User: Which surface of this colicin, from Pseudomonadota, does my nanobody cover?

Target: MKIPDWLLLALWRSMIGEVYSDIRAVAVSLSEERQLTIRYYLDREPTDFDWESLEVVATNLSAQIGTDKIAHVELECEFSDLPVGKLDFMDGVVYSRREYDMPQ

Starting nanobody: QWQLVESGGGLVQAGGSLRLSCTASGFTVSTFTMGWYRQTAGNEREWVAFITRFGRTRYADSVKGRFTISRDNAKNTVYLQMNSLKPEDTAVYYCAALDFTRGGSESDYVYWGQGTPVTVSS

Predicted starting complex, target first:
Amino acid sequence: MKIPDWLLLALWRSMIGEVYSDIRAVAVSLSEERQLTIRYYLDREPTDFDWESLEVVATNLSAQIGTDKIAHVELECEFSDLPVGKLDFMDGVVYSRREYDMPQ
Amino acid sequence: QWQLVESGGGLVQAGGSLRLSCTASGFTVSTFTMGWYRQTAGNEREWVAFITRFGRTRYADSVKGRFTISRDNAKNTVYLQMNSLKPEDTAVYYCAALDFTRGGSESDYVYWGQGTPVTVSS
């Protein structure tokens, strides 16, 4: 996981109050060109609700960090039914829903 | 060409009110998260408020309860109503549009206005 500590902390603060049960994981990448990608992995097909949630997270992040730290922001929402260990977490995962030993 | 033009700044006494306006051209304000930032000399820009594409609003703790962000889609304009102003609110206020892309990014994600100065005197 290659996410800087300042970004990790800022993302965690930005997600307070935005996490809901359909989110399986939130993965991120930050390139040398300061391109940030934030991806929701969902357990169902994305709707406008999920895109709004992710946009709020990105907006909350922008409110916390200096305008010189991130140049581009890309948001991604996707459904996946793969096991969590097969998901592509890019440069790191900042949230992962518990999926082991769940009631059936 | 995308532009944001702020207006409504000026000099006001403490306890007073101002309404800032931000009119966009070249794009529709309802398709982006719109925000207000402010800056004092020698400091970084400080976030003040935002309104999402879906109408959800958030405020910095220092202005909560005193400032209100709103949007008029017919006028393609975002407002910041500033009440109970304090000398600490003295700054240049900037409108911003935040462009979050889906499935590819080719542009800077923040578009800035020129700024409108606000001075709050005792």

Reply: It covers a helical face, from about W51 to T67 of the target, and the neighboring strand, H72 to L75. The binder's CDR1 and CDR2 lie against the helical face, while CDR3 reaches both and pairs with the strand's backbone. Numbering is sequential along each chain and follows no antibody scheme. All structures and effects here are computed predictions of the interface, not measurements.

User: With that design as the template, what do F54N, S107T and Y109V do?

Reply: This mutant is expected to be a much weaker binder. In the template, CDR2's F54 rests on target E52. In CDR3, the S107 backbone hydrogen-bonds to target H72, and Y109 lies against target S62 and I70 through V73. The mutant cannot be placed reliably, so its contacts are unknown. Losing both aromatic rings is a plausible cause, but no change is isolated.

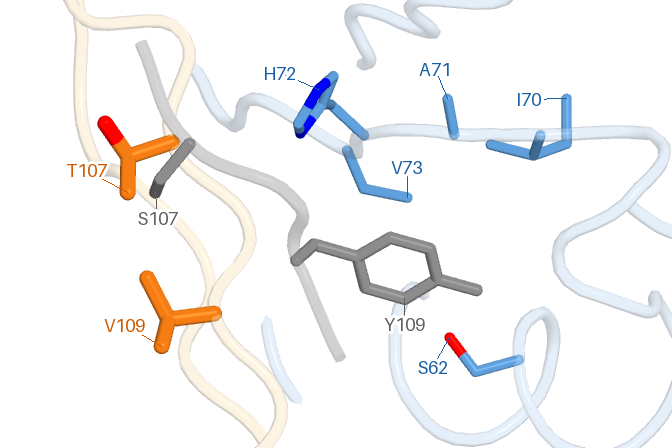
Y109V and S107T near target S62 and I70 through V73, with old side chains gray, new ones orange and target residues blue. Throughout, dashed lines are the polar contacts of just the one model drawn; the text goes by what most predictions agree on, which may be fewer bonds.

User: What about R58N with D99N?

Reply: The pair is expected to help, and this mutant becomes the template. In CDR2, R58 forms a salt bridge with target E18 and a hydrogen bond with target N60, whereas N58 only grazes N60. CDR3 position 99 hardly reaches target V73 either way. Elsewhere, binder T33 and T101 gain hydrogen bonds to target T59 and E74, and binder V110 meets target T67. The benefit may lie in how the whole binder settles.

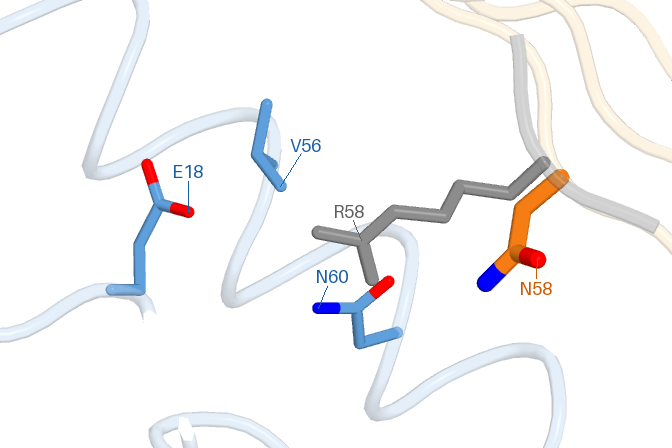
R58N beside target E18, V56 and N60.

User: How do R53H, F54N and T101L fare?

Reply: They score far below the template. In CDR2, H53 replaces a salt bridge to target E55 with a hydrogen bond, and N54 loses nearly all the ring's contact with target E52 and E55. In CDR3, L101 keeps the backbone pairing but lacks the hydroxyl that bonds to target V73 and E74. Binder F50 also leaves target S62 and A63. Any of these losses could contribute.

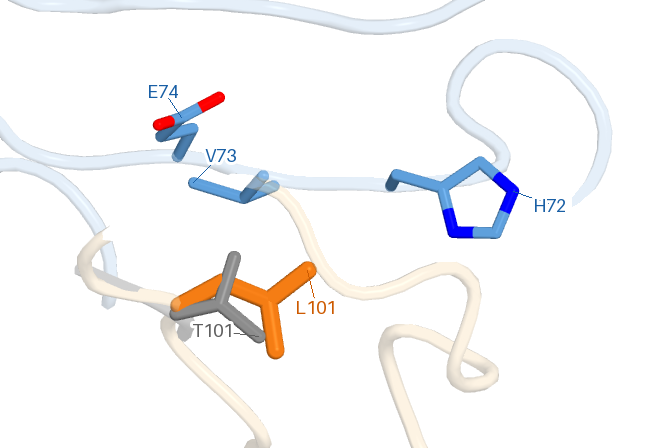
T101L beside target H72, V73 and E74.

User: And Y109T alone?

Reply: The predicted effect is negative. This CDR3 tyrosine hydrogen-bonds to target S62 and nestles against T67, I70, A71 and V73. Threonine keeps the backbone bond to target A71 and adds hydrogen bonds to the backbone of A71 through V73, but loses the packing and the S62 bond. The new polar contacts apparently cannot replace a ring spanning helix and strand.

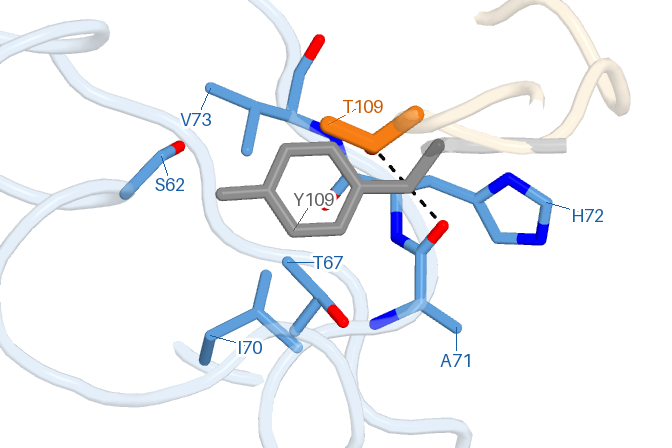
Y109T among target S62, T67 and I70 through V73.

User: What does S107A do?

Reply: It scores about level with the template, which keeps serine. This CDR3 residue bonds to target H72 through its backbone, and alanine does the same, so the hydroxyl seems dispensable.

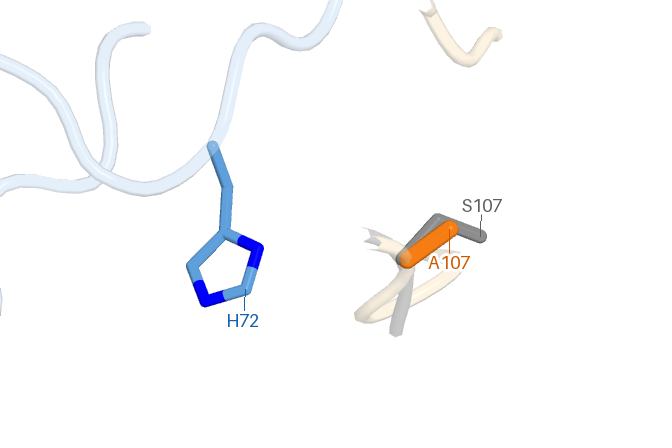
S107A next to target H72.

User: What happens with T33F, T101E and Y109P?

Reply: They are expected to hurt badly, and no dependable binding pose emerges. In the template, T33 of CDR1 hydrogen-bonds to target T59, while T101 and Y109 hold CDR3 along the strand. Phenylalanine may crowd the helix, glutamate may repel target E74, and proline lacks both the aromatic ring and a backbone NH. These possibilities cannot be separated here.

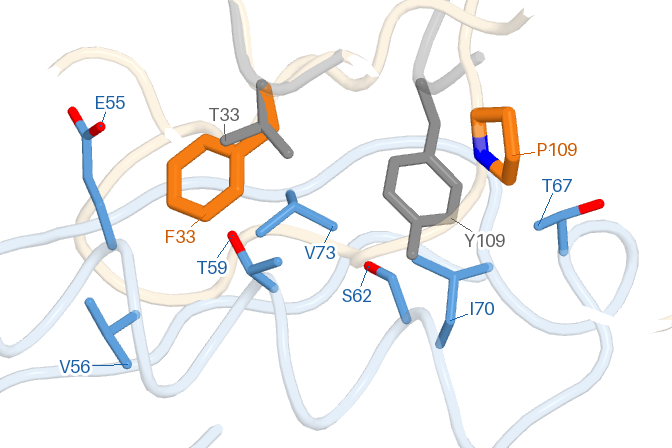
Y109P and T33F laid onto the template's pose, near target residues including T59, S62, I70 and V73.

User: How about R53K, F100M and E106H?

Reply: The predicted effect is strongly negative. K53 in CDR2 keeps the salt bridge to target E55, and H106 in CDR3 gains hydrogen bonds to target Q35 and H72. Nearby, F100 sits against target A58, T59, V73 and L75; methionine picks up E55 but loses V73, and binder Y109 loses its bond to target S62. A poorer fit between helix and strand may outweigh the added bonds.

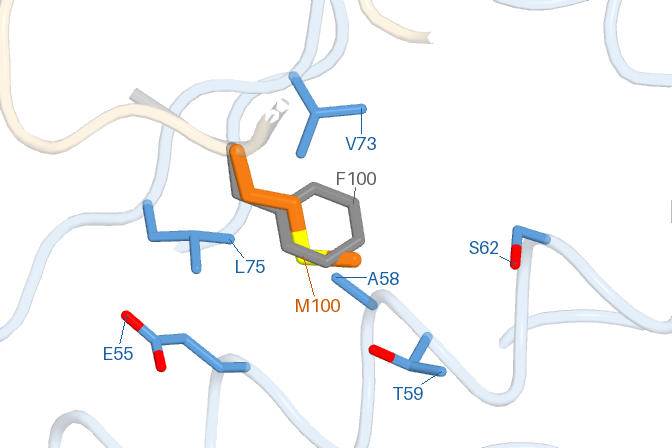
F100M among target E55, A58, T59, S62, V73 and L75.

User: What is the effect of Y109A?

Reply: This mutant is expected to be a far weaker binder. Of all the tyrosine's contacts, only a faint touch on target A71 remains, and binder Y37 and F50 lose hold of target S62. Unlike threonine, alanine also loses the backbone bond to A71, which may explain its larger cost.

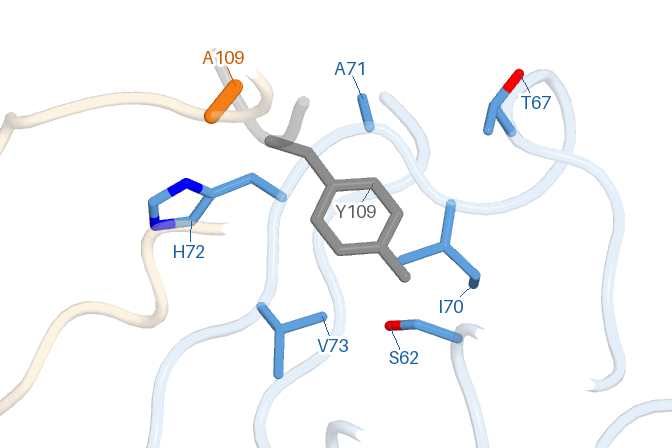
Y109A among target S62, T67 and I70 through V73.

User: And R102Y?

Reply: It scores below the template. The CDR3 arginine leans on target W51 and forms a salt bridge with E55. Tyrosine keeps W51 and adds target L75, but offers E55 only a hydrogen bond, while binder F100 slips off target T59. A flexible, positive side chain seems better suited to this acidic spot.

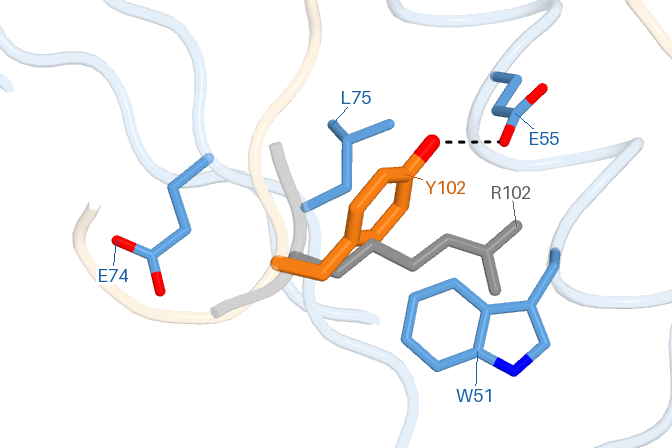
R102Y near target W51, E55, E74 and L75.

User: How does F54L compare?

Reply: It is expected to hurt. The CDR2 phenylalanine covers target E52 and E55, but leucine reaches only E52. Binder F50 also loses target S62 and A63, despite some added CDR3 packing on the helix. A broad ring probably covers the glutamates' carbon stems better.

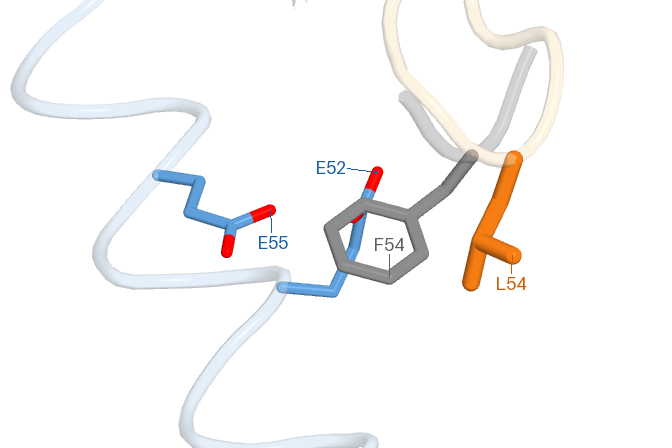
F54L beside target E52 and E55.

User: What about F100L?

Reply: That mutant scores far below the template. Leucine still meets target A58 and V73 but no longer T59 or L75, and binder T101 and G103 lose their hydrogen bonds to target E74. Hydrophobicity alone appears insufficient: this site seems to need the ring's size and shape.

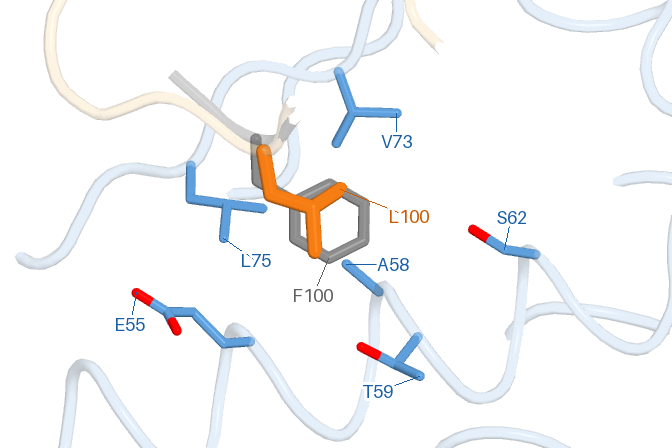
F100L among target E55, A58, T59, S62, V73 and L75.

User: What does R53S do?

Reply: The mutant is expected to be a stronger binder and becomes the template. Arginine's salt bridge to target E55 gives way to hydrogen bonds from both the serine's side chain and its backbone. Binder T33 and T52 also engage E55, and F54 reaches target W51, although binder R102 loses its own salt bridge. The small residue may let CDR2 fit more closely around the glutamate.

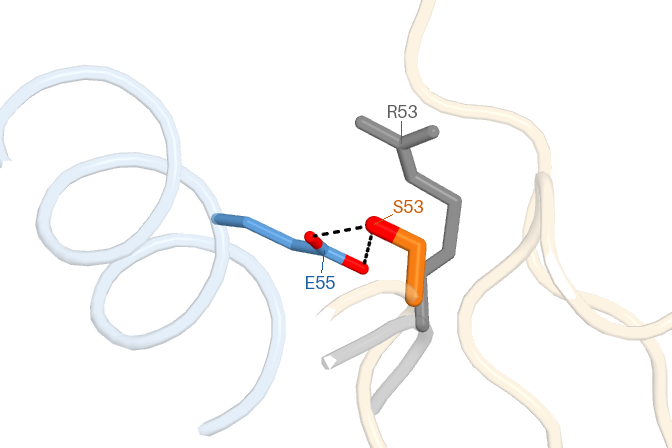
R53S next to target E55.

User: How do F54L, T101A and S107G fare?

Reply: Their predicted effect is negative. L54 keeps target D48 and E52 but loses W51. A101 retains the strand pairing and rests on target E74, without threonine's side-chain bonds, and G107 keeps the backbone bond to target H72. F54L is a suspect, given its cost on the earlier template, but the others may contribute.

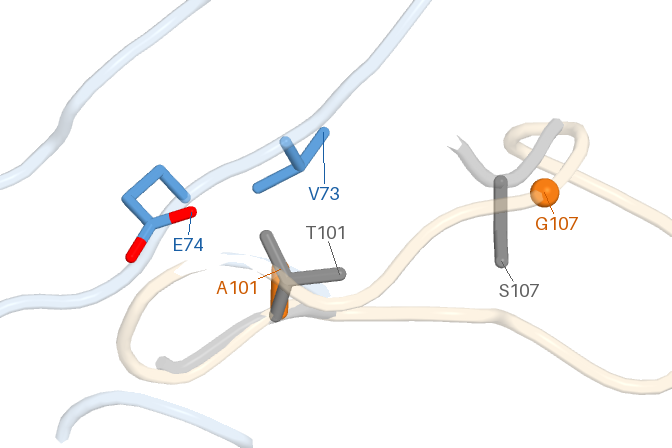
T101A and S107G with target V73 and E74.

User: What happens with T52L, T101K and E106L?

Reply: This mutant scores above the template and replaces it. In CDR2, T52 touches only target E55, whereas leucine spreads over E55, V56 and T59. In CDR3, L106 lies against target Q35 and H72, where glutamate hardly makes contact. K101 loses the hydroxyl's bonds but preserves backbone pairing with target V73 and L75. Added packing plausibly outweighs the losses, which include binder R56's salt bridge to target E18.

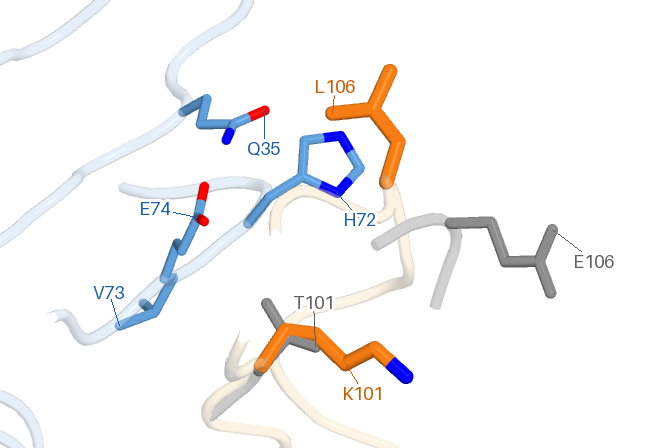
T101K and E106L near target Q35, H72, V73 and E74.

User: And L52T, restoring that threonine alone?

Reply: It is expected to hurt, so leucine stays. Threonine gives up target V56 and T59, and binder Y37 and F50 lose packing too, although the salt bridge to target E18 returns. This isolates a contribution from L52, probably through its larger nonpolar surface.

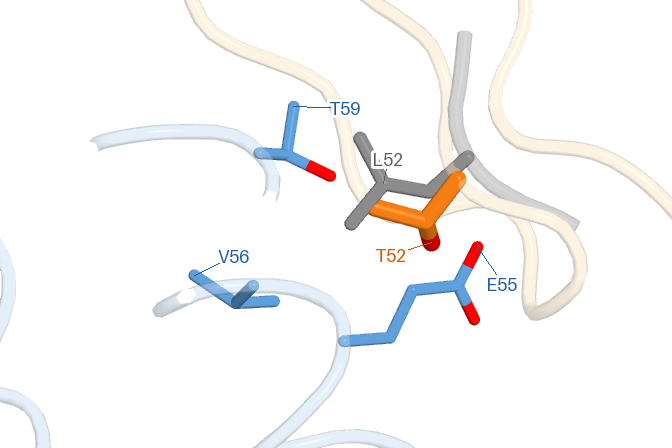
L52T beside target E55, V56 and T59.

User: What about R56D with F100M?

Reply: The pair scores below the template. R56 in CDR2 rests on target V56, whereas aspartate makes no lasting contact and brings negative charge toward an acidic surface. M100 keeps target A58, V73 and L75 but loses E55 and T59. Both changes thin the contact with the helix, so either could be responsible.

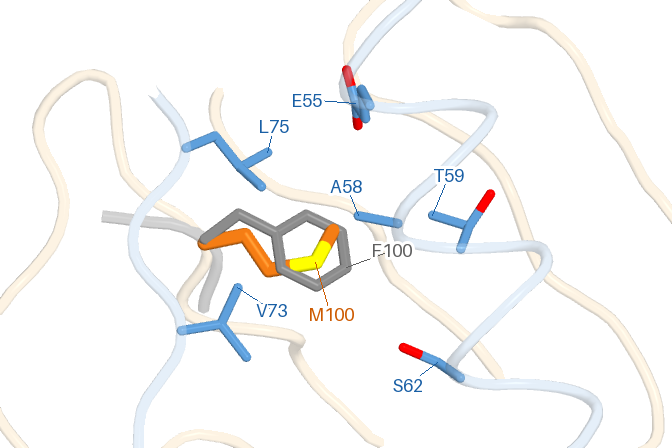
F100M with target E55, A58, T59, S62, V73 and L75.

User: How do L52N, F54K and Y109P compare?

Reply: The result is expected to be a much weaker binder, with no trustworthy placement on the target. The template's L52 and F54 together cover target E52, E55, V56 and T59, while Y109 links target S62 to I70, A71 and V73. Stripping packing from CDR2 and CDR3 at once probably leaves too little to seat the nanobody.

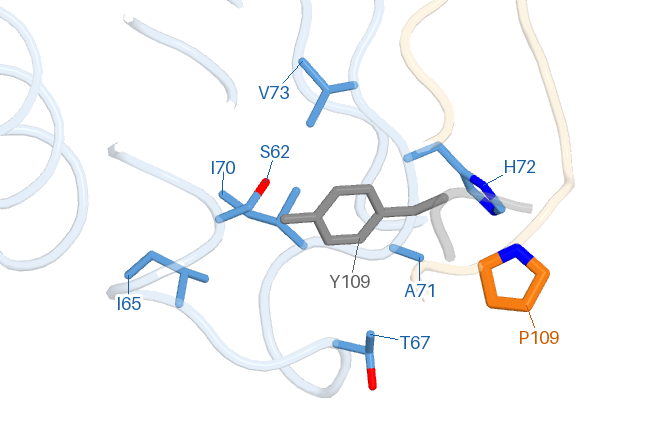
Y109P near target S62, I65, T67 and I70 through V73.

User: What do T33Y and S53R do?

Reply: The predicted effect is strongly negative. Y33 in CDR1 still bonds to target E55 and touches T59, while R53 trades serine's hydrogen bonds for a salt bridge to E55. Binder R102 regains its salt bridge too, but L52 and F54 lose target E55, and binder R56 loses target V56. The bulkier pair may push CDR2 off the helix.

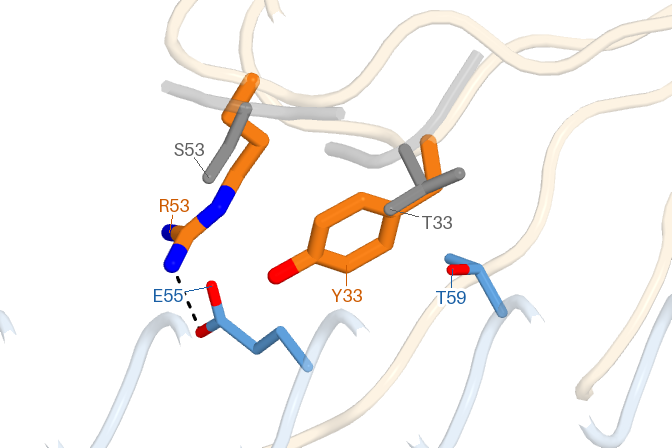
T33Y and S53R beside target E55 and T59.

User: Which design ranks highest overall?

Reply: The template carrying T52L, R53S, R58N, D99N, T101K and E106L. It is expected to be a much stronger binder than the start, and its interface is predicted with confidence.

Sequence: QWQLVESGGGLVQAGGSLRLSCTASGFTVSTFTMGWYRQTAGNEREWVAFILSFGRTNYADSVKGRFTISRDNAKNTVYLQMNSLKPEDTAVYYCAALNFKRGGSLSDYVYWGQGTPVTVSS

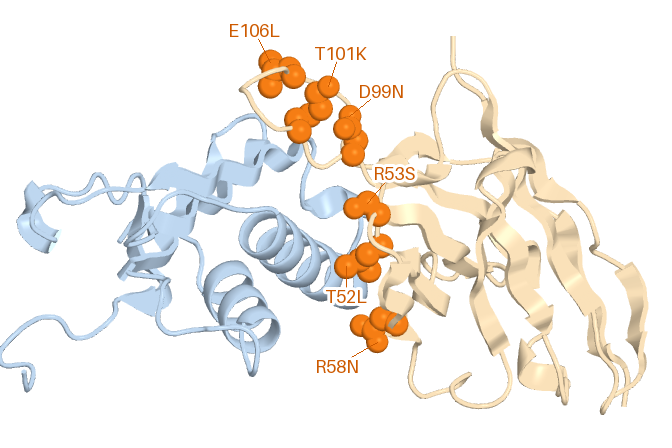
The whole final complex, target pale blue and binder pale orange, with side chains that differ from the start as orange spheres.

User: What does this target want from a binder?

Reply: The predictions favor aromatic rings at binder positions 100 and 109, phenylalanine and tyrosine respectively, bridging the target's helix and strand. Along the strand, backbone hydrogen bonds seem to matter most: binder position 107 accepts alanine, and 101 keeps its pairing with several side chains.

On the helix, they favor leucine at binder position 52, phenylalanine at 54, and a small hydrogen-bonding serine at 53 facing target E55. Arginine is preferred to tyrosine at 102, beside target W51. Binder N58, N99, K101 and L106 arrive only in combinations, so their individual worth is unknown.

The predictions disfavor shrinking binder positions 52, 54, 100 or 109. Bulky rings at 33 and proline at 109 also look risky, though they appear only alongside other changes. Despite the target's acidic patch, close packing and well-placed hydrogen bonds tend to be favored over extra salt bridges.